Target, a PepSY domain-containing protein from Cyanobacteriota: MVTLVVCLVCVHSAPAHAQTTLSSDSRVQLKGIGPVRVGMTVNEAKQAAGVPLVRVENAYGEEGDACYSLSAQGVPGLGFMVTDGRIARVEVGRESSIKTLSGAGIGSTEAQIQQLYPGQIVSTPHEYFDGGKYLTFIPKDEADKTFRVIFETDKGRVIEYRAGKLPEVQYIEGCA

Starting design, a 76-residue minibinder: GKLSERLKKLARKVLAIEDDEERVEKIKILSKQSMPSAAIVALFKEASPEDRERLKRLVEKVFEKDFVERVLKGIQ

Modelled complex:
């Protein structure tokens, strides 16, 4: 029997029940990964992550602060795009074993992505290399419509993916 | 492609690095800032013809050779 009175634990501990440490076992969601959420300030994200979030070097001046990348120290292939001081997107690169909640990840085939997200994947040719694609997950719920998951493929398999808010999730050159 | 001027400037700074090991590390950094394929395109479009073979060897230390070749094919 569920103790609804102990559901006070659920009410006052919901924010505290977020995963307390990012790891390769963390799962990507439309709006974040583990304890780190799109929209957090960098300081909030650093405190939530449980691992150091380290700014990727930018030697080229003040406008680099408007958009830059964070790398999750000790979590291979996990990073974040920061715009205007806030987390805009989660980035999962080639070295990562991190999966989405649905089990998509590096190495998933294009067919597997289509099967995991039936009717919600838009496929377009990759801008920069022959035979690659962007597979874009478009949510159905109105509350989620400004967010995407975008998988980049090569040879029919996912090589990188990201989740986050429009427009930043669509930036195919990252912060450049 | 439609590379941004900022990415072109970053690529030129990486290409100015003489030491191979340092250049490889900056290629990795550039690819985290700009996305791997865009970084590769910018580096090869900004490189002098004389530097392209050396650049290819260094980029192939960061990325799979087959992937690099497919990106280069897309540059035309």
């Amino acid at each position: 029997m569920v103790t609804l009175v102990v559901c006070l634990v659920c009410v006052h501990s919901a924010p505290a029940h977020a995963q307390t440490t990012l790891s390769s076992d963390s799962r990507v969601q439309l709006k974040g990964i583990g304890p780190v959420r799109v929209g957090m300030t960098v300081n909030e994200a650093k405190q939530a992550a449980g691992v150091p979030l380290v700014r990727v070097e930018n030697a080229y001046g003040e406008e680099g602060d408007a958009c830059y990348s964070l790398s999750a120290q000790g979590v291979p292939g996990l990073g974040f795009m920061v715009t205007d001081g806030r987390i805009a997107r989660v980035e999962v690169g080639r070295e990562s074993s991190i999966k989405t909640l649905s089990g998509a990840g590096i190495g998933s085939t294009e067919a597997q992505i289509q099967q995991l997200y039936p009717g919600q994947i838009v496929s377009t040719p990759h801008e920069y290399f022959d035979g690659g694609k962007y597979l874009t997950f478009i949510p159905k719920d109105e509350a989620d419509k400004t967010f995407r998951v975008i998988f980049e493929t090569d040879k029919g398999r996912v090589i990188e993916y990201r989740a986050g808010k429009l427009p930043e999730v669509q930036y195919i050159e990252g912060c450049a | 492609g439609k590379l941004s001027e900022r990415l072109k400037k970053l690529a030129r700074k990486v290409l100015a690095i003489e030491d191979d090991e340092e250049r490889v590390e900056k290629i990795k950094i550039l690819s985290k800032q700009s996305m791997p394929s865009a970084a590769i395109v910018a580096l090869f479009k900004e490189a002098s013809p004389e530097d392209r073979e050396r650049l290819k060897r260094l980029v192939e230390k960061v990325f799979e050779k087959d992937f690099v070749e497919r990106v280069l094919k897309g540059i035309q």

The site on the target included the aromatic loop residues Tyr60, Tyr128 and Phe129, the tail from Ile172 to Ala176, and charged residues such as Arg94, Asp154 and Glu160. All structures and binding effects here came from modelling, and none was observed experimentally. Each round made two replacements in the binder and was compared with the reference, the best design up to that point.

## Round 1: positions 33 and 70

Gln33→Tyr + Arg70→Ser was predicted to improve binding. In helix 2, Tyr33 gave up glutamine's hydrogen bond to the target's Glu57 but packed against Cys175 and Ala176, adding a hydrogen bond to the Cys175 backbone. In helix 5, Ser70 exchanged a salt bridge with the target's Asp154 for a hydrogen bond and removed a positive charge beside Lys155. Better packing or less repulsion could have been responsible, and both replacements were carried forward.

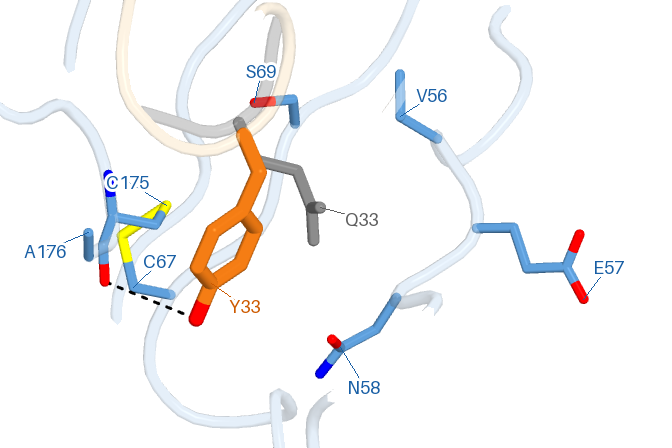
Gln33→Tyr near the target's Glu57, Cys175 and Ala176, with the old side chain gray, the new one orange and target residues blue. Dashes in these pictures mark polar contacts in a single prediction; a bond that most other predictions lack is treated as absent in the text.

## Round 2: positions 34 and 71

Ser34→Ala + Val71→Leu scored far above the reference. Ala34, in helix 2, only grazed the target's tail, as serine had, although alanine generally suits a helix better. The longer Leu71, in helix 5, reached the target's Tyr128 as well as Phe129, plausibly burying more aromatic surface. Both were kept.

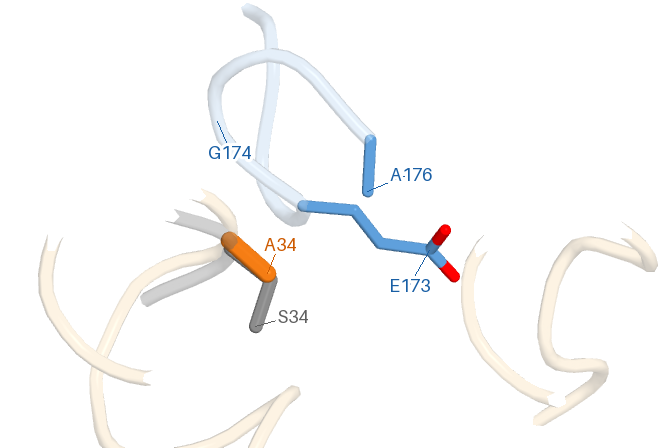
Ser34→Ala beside the target's Glu173, Gly174 and Ala176.

## Round 3: positions 4 and 35

Ser4→Arg + Met35→Tyr was predicted to diminish binding sharply. In the binder's opening loop, Arg4 traded serine's hydrogen bonds to the target's Glu173 for a salt bridge. Tyr35, in the loop after helix 2, left methionine's place against Ile172 and Gly174 and hydrogen-bonded to Glu160 and Arg162. These polar contacts may not have repaid the lost fit along the tail, and the pair was dropped.

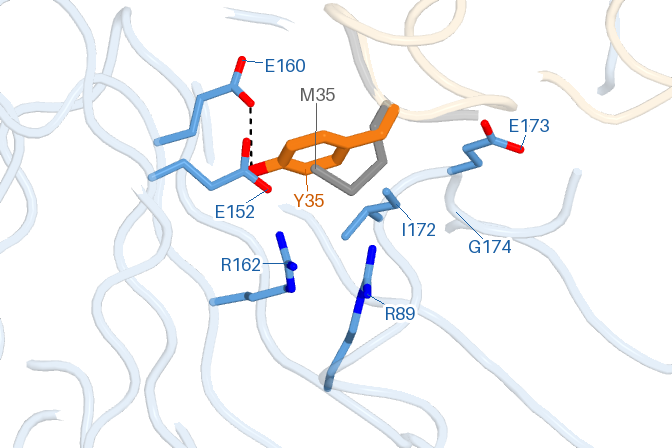
Met35→Tyr among the target's Glu152, Glu160, Arg162 and Ile172.

## Round 4: positions 32 and 34

Lys32→Asp + Ala34→Val scored far below the reference. Asp32, in helix 2, still touched the target's Val56 but lacked the backbone hydrogen bond to Ser69. Val34 gained contacts with Gly174 and Ala176, while neighbouring Tyr33 lost both hydrogen bonds to Cys175. A branched side chain may have shifted the tail, and neither replacement was retained.

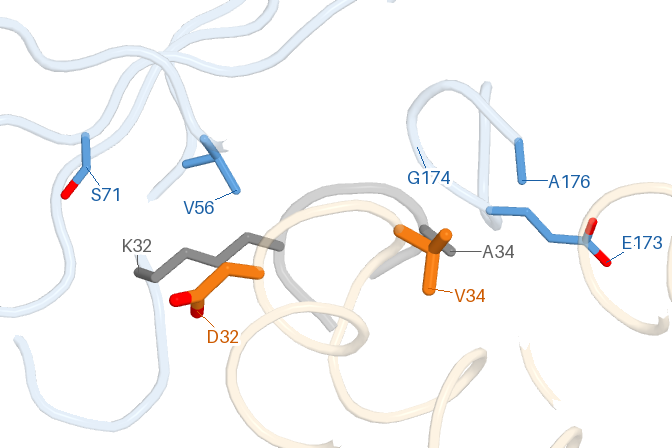
Lys32→Asp + Ala34→Val with the target's Val56, Gly174 and Ala176.

## Round 5: positions 6 and 67

Arg6→Tyr + Phe67→Val was predicted to be very harmful. Tyr6, in helix 1, lay against the target's Ala176 as arginine had. Val67, in helix 5, kept contact with Phe129 but no longer reached Arg94, which also lost its salt bridge to the binder's Glu64. Removing the ring that spanned these two target residues seemed the likelier cause. The reference stood.

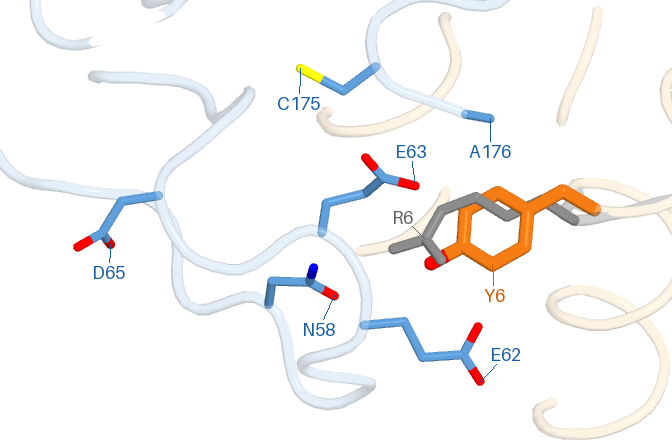
Arg6→Tyr near the target's Glu62, Glu63 and Ala176.

## Round 6: positions 10 and 70

With Leu10→Ile + Ser70→Arg, predicted binding was severely impaired. Ile10, in helix 1, preserved the packing on the target's Tyr60. Arg70 recovered its salt bridge to Asp154 but again sat near the like charge of Lys155. Repulsion there would agree with round 1, though isoleucine's lower helix preference could also have contributed. Leu10 and Ser70 stayed.

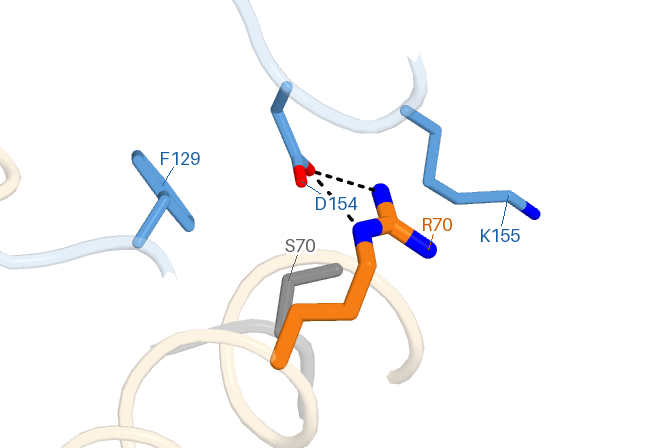
Ser70→Arg beside the target's Phe129, Asp154 and Lys155.

## Round 7: positions 2 and 41

Lys2→Glu + Val41→Ile scored below the reference and was set aside. In the opening loop, Lys2 had made a backbone hydrogen bond to the target's Glu127, whereas Glu2 scarcely met Glu127 or Glu173, perhaps because the acids repelled one another. Ile41, in helix 3, rested on Tyr128 just as valine had.

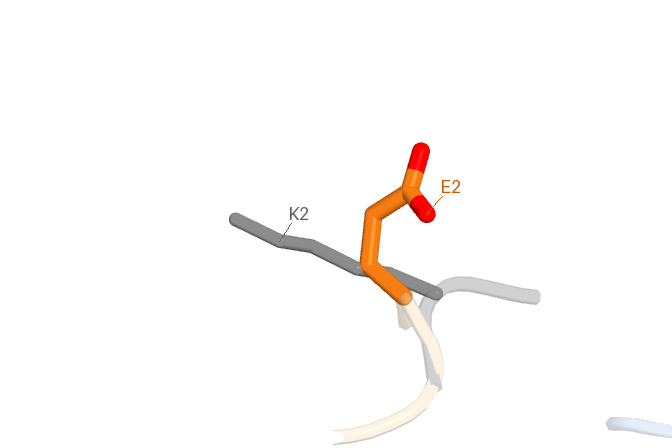
Lys2→Glu, with no target residue near enough to be drawn.

## Round 8: positions 37 and 67

Ser37→Pro + Phe67→Tyr was predicted to boost binding. Pro37 sat near the start of helix 3, where proline is usually tolerated, and added the target's His126 and Glu160 to serine's contacts with Tyr128 and Phe129. Tyr67 kept a ring against Arg94 and Phe129 and gained a hydrogen bond to Glu160. Each extended an existing contact, and both entered the reference.

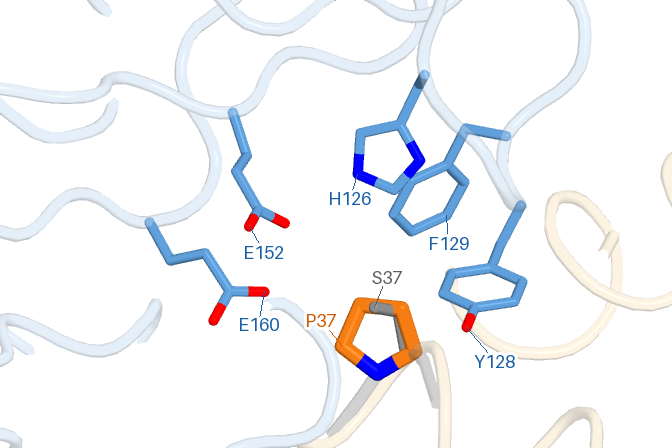
Ser37→Pro against the target's His126, Tyr128, Phe129 and Glu160.

## Round 9: positions 3 and 38

Leu3→Ile + Ala38→Met was predicted to impair binding. Ile3, in the opening loop, packed on the target's Tyr128 like leucine. Met38, in helix 3, added Ile172 to alanine's contacts with Tyr128 and Glu173, but the binder's Lys2 lost its hydrogen bond to Glu127 and Leu10 left Tyr60. The longer side chain may have nudged the binder out of position. Neither was adopted.

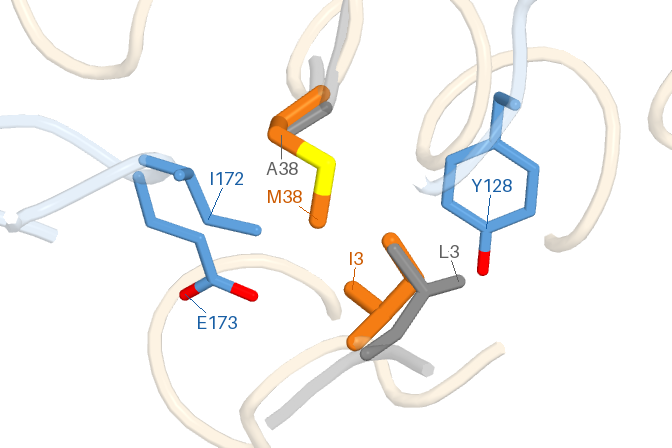
Leu3→Ile + Ala38→Met around the target's Tyr128, Ile172 and Glu173.

## Round 10: positions 38 and 63

Ala38→Gly + Phe63→Val scored well below the reference and was discarded. Without a methyl group, Gly38 hardly touched the target's Tyr128 and lost Glu173. Val63, in the loop before helix 5, gave up most of phenylalanine's contact with Arg94. Either loss of packing might have accounted for the result.

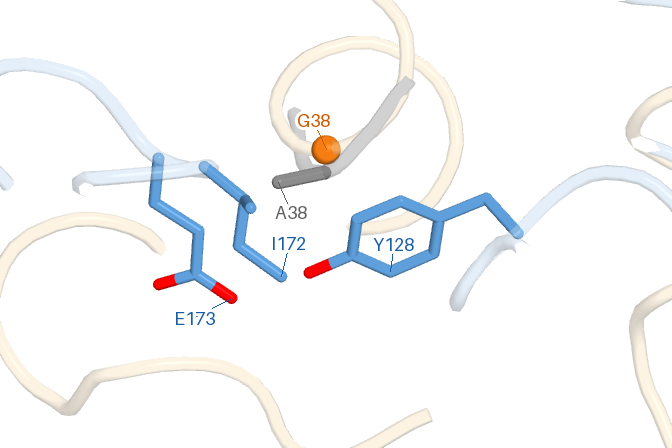
Ala38→Gly facing the target's Tyr128, Ile172 and Glu173.

## Round 11: positions 3 and 38

Leu3→Ile + Ala38→Ser was predicted to be harmless, though without enough benefit to change the reference. Ile3 again met the target's Tyr128, and Ser38 preserved alanine's contacts with Tyr128 and Glu173. Because this design differed from that of round 9 only at position 38, the earlier setback pointed to methionine, probably through its size.

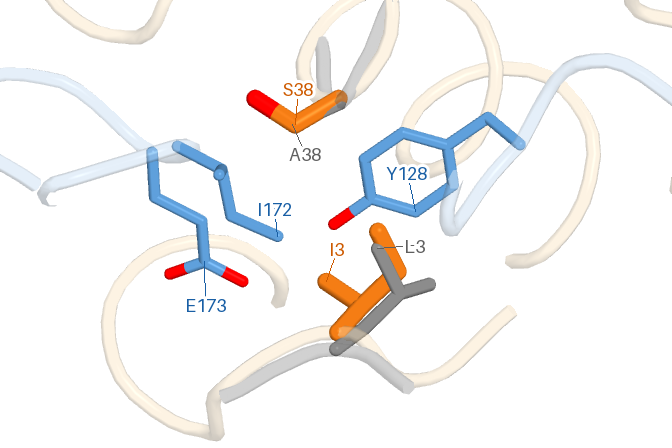
Leu3→Ile + Ala38→Ser next to the target's Tyr128, Ile172 and Glu173.

## Round 12: positions 13 and 71

Lys13→Met + Leu71→Lys was predicted to diminish binding greatly. Met13, in helix 1, kept lysine's contact with the target's Tyr60. Lys71 formed a salt bridge with Asp154 but lost Tyr128, and the binder's Tyr67 came away from Phe129. A charge appeared to be a poor substitute for leucine beside these rings, so the reference was unchanged.

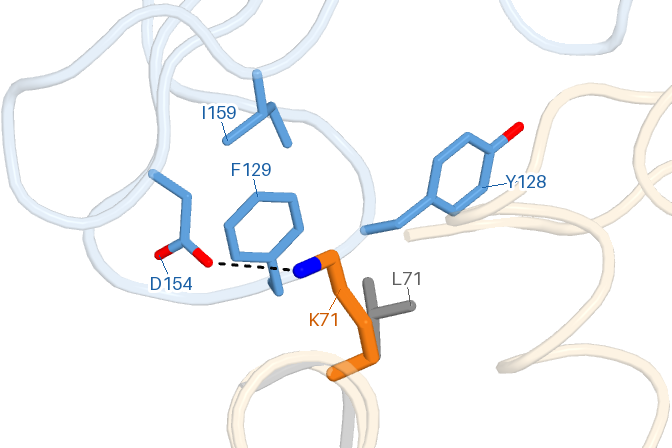
Leu71→Lys near the target's Tyr128, Phe129 and Asp154.

## Round 13: positions 34 and 37

Ala34→Ile + Pro37→Lys scored far below the reference. Ile34 found no stable partner, and Tyr33 lost its hydrogen bonds to the target's Cys175, as it had beside Val34. Lys37 kept proline's aromatic contacts and made salt bridges with Glu152 and Glu160. These may have been outweighed by the disturbed tail or the cost of partly burying a charge. The pair was not kept.

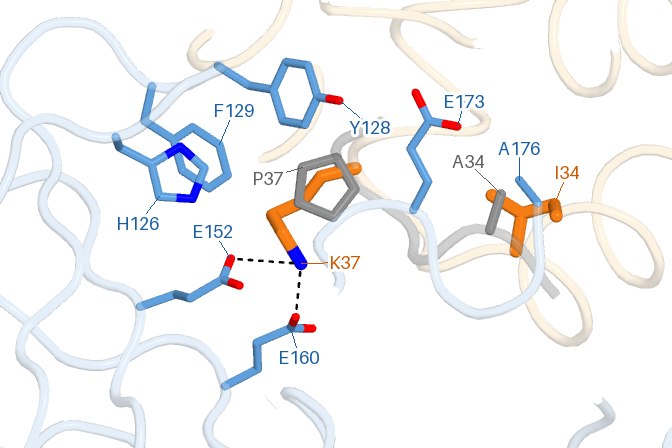
Ala34→Ile + Pro37→Lys with the target's Tyr128, Glu152, Glu160 and Ala176.

## Round 14: positions 29 and 38

Ile29→Gln + Ala38→Phe was predicted to be strongly harmful. Gln29, in helix 2, only brushed the target's Glu57, on which isoleucine had packed. Phe38 added contacts with Glu127 and Ile172, but the binder's Lys2 lost its hydrogen bonds to Glu127 and Tyr128. As with methionine, crowding was a reasonable inference, and both replacements were abandoned.

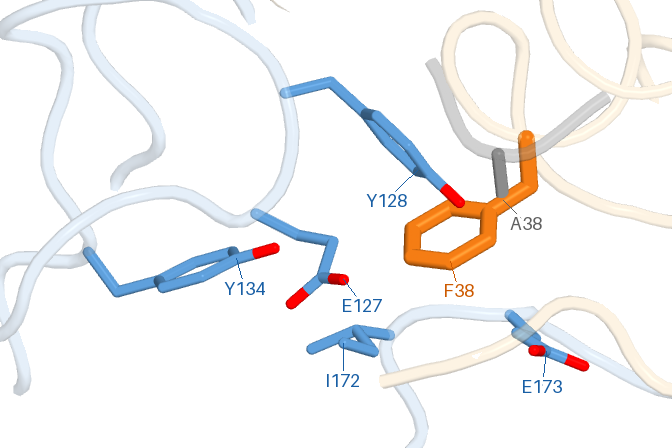
Ala38→Phe among the target's Glu127, Tyr128, Ile172 and Glu173.

## Round 15: positions 35 and 71

Met35→Tyr + Leu71→Val scored much lower than the reference and was rejected. Met35 had lain against the target's Arg162, Ile172 and Gly174, and Leu71 against Tyr128 and Phe129. The new complex could not be modelled reliably, so its contacts offered no explanation, although the outcome was consistent with rounds 2 and 3.

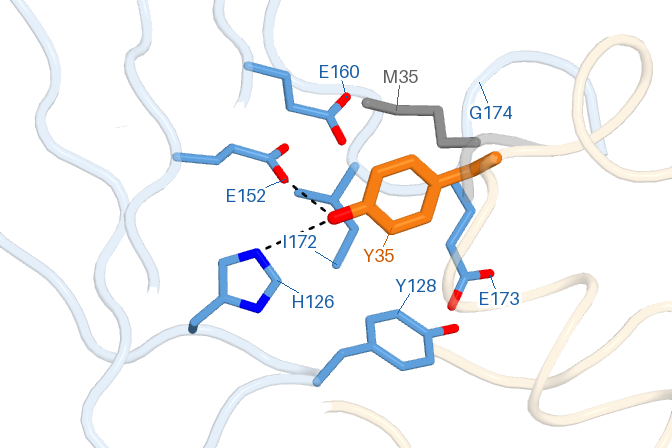
Met35→Tyr with the target's Glu160, Ile172 and Gly174.

## Round 16: positions 7 and 17

Leu7→Val + Ile17→Arg left predicted binding about the same. Val7, in helix 1, maintained leucine's contacts with the target's Glu173 and Ala176. Loop residue 17 went from having no lasting contact to skimming Tyr60. The interface had changed little, and the reference remained in place.

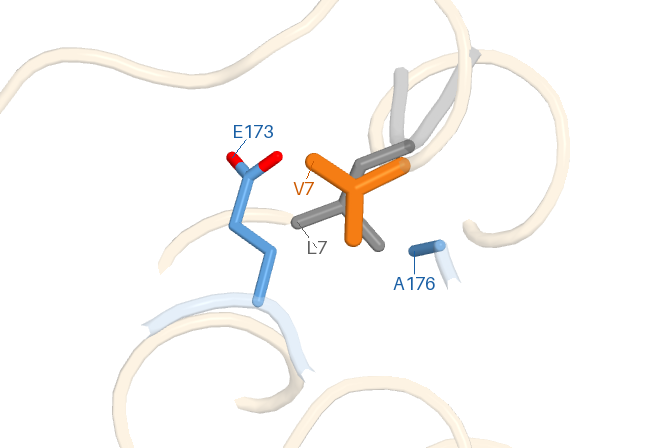
Leu7→Val beside the target's Glu173 and Ala176.

## Round 17: positions 7 and 10

Leu7→Phe + Leu10→Tyr was predicted to impair binding substantially. Both rings kept the leucines' contacts, with Phe7 also reaching the target's Tyr60 and Tyr10 reaching Ala59. However, the binder's Lys2 and Leu3 lost their hold on the Glu127–Tyr128 loop, suggesting that the added bulk had displaced helix 1. Both leucines were retained.

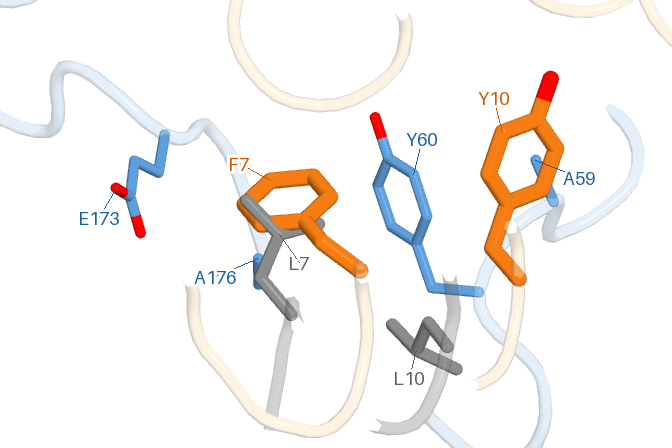
Leu7→Phe + Leu10→Tyr near the target's Ala59, Tyr60, Glu173 and Ala176.

## Round 18: positions 1 and 10

Gly1→Asp + Leu10→Phe scored far below the reference and was not carried forward. Asp1 lost glycine's faint contact with the target's Glu127 and Tyr128. Phe10 added Ala59 to the contact with Tyr60, while Lys2 again lost its backbone hydrogen bonds. Bulk at position 10 or an acid near Glu127 could have loosened the opening loop.

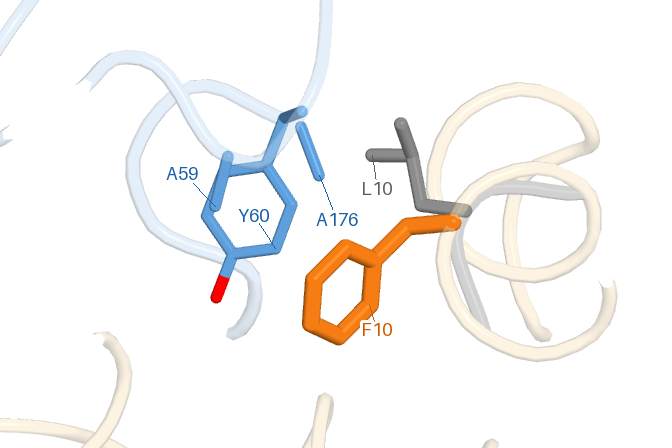
Leu10→Phe with the target's Ala59, Tyr60 and Ala176.

## What the predictions favored

The best design was that of round 8: GKLSERLKKLARKVLAIEDDEERVEKIKILSKYAMPPAAIVALFKEASPEDRERLKRLVEKVFEKDYVESLLKGIQ

It carried Gln33→Tyr + Ser34→Ala + Ser37→Pro + Phe67→Tyr + Arg70→Ser + Val71→Leu, had a confidently modelled interface, and was predicted to bind far better than the starting design.

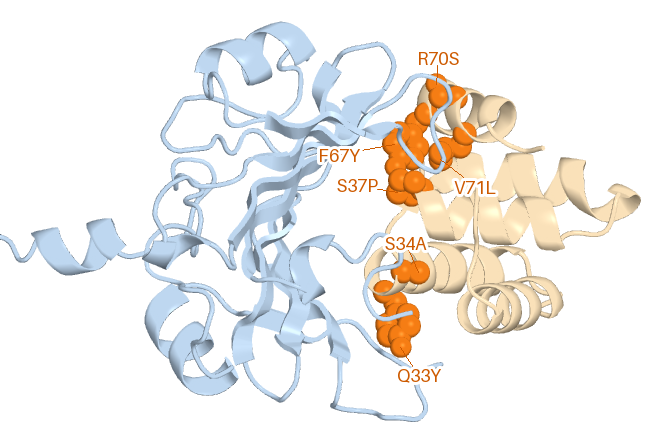
The final complex, with the target pale blue, the binder pale orange and the side chains changed from the start as orange spheres.

Although paired replacements left most individual contributions uncertain, the predictions favored close packing on the target's Tyr128 and Phe129. The binder supplied it with proline at 37, alanine or serine at 38, valine at 41 and leucine at 71. Aromatic rings at 63 and 67 covered the target's Arg94, with Tyr67 also bonding to Glu160, and a small, neutral serine at 70 met Asp154.

Along the target's tail, the favored binder had serine at 4, leucine or valine at 7, tyrosine at 33, alanine at 34 and methionine at 35. Leu10 rested on the target's Tyr60, and the backbone of Lys2 held Glu127 and Tyr128.

The predictions argued against bulky side chains at 34 and 38, rings at 7, 10 and 35, acids at 1, 2 and 32, and trimming 38 to glycine or 63 and 67 to valine. Designs that gained salt bridges through positions 4, 37, 70 or 71 all scored far lower, which suggested that fit mattered more at this site than added charge pairs.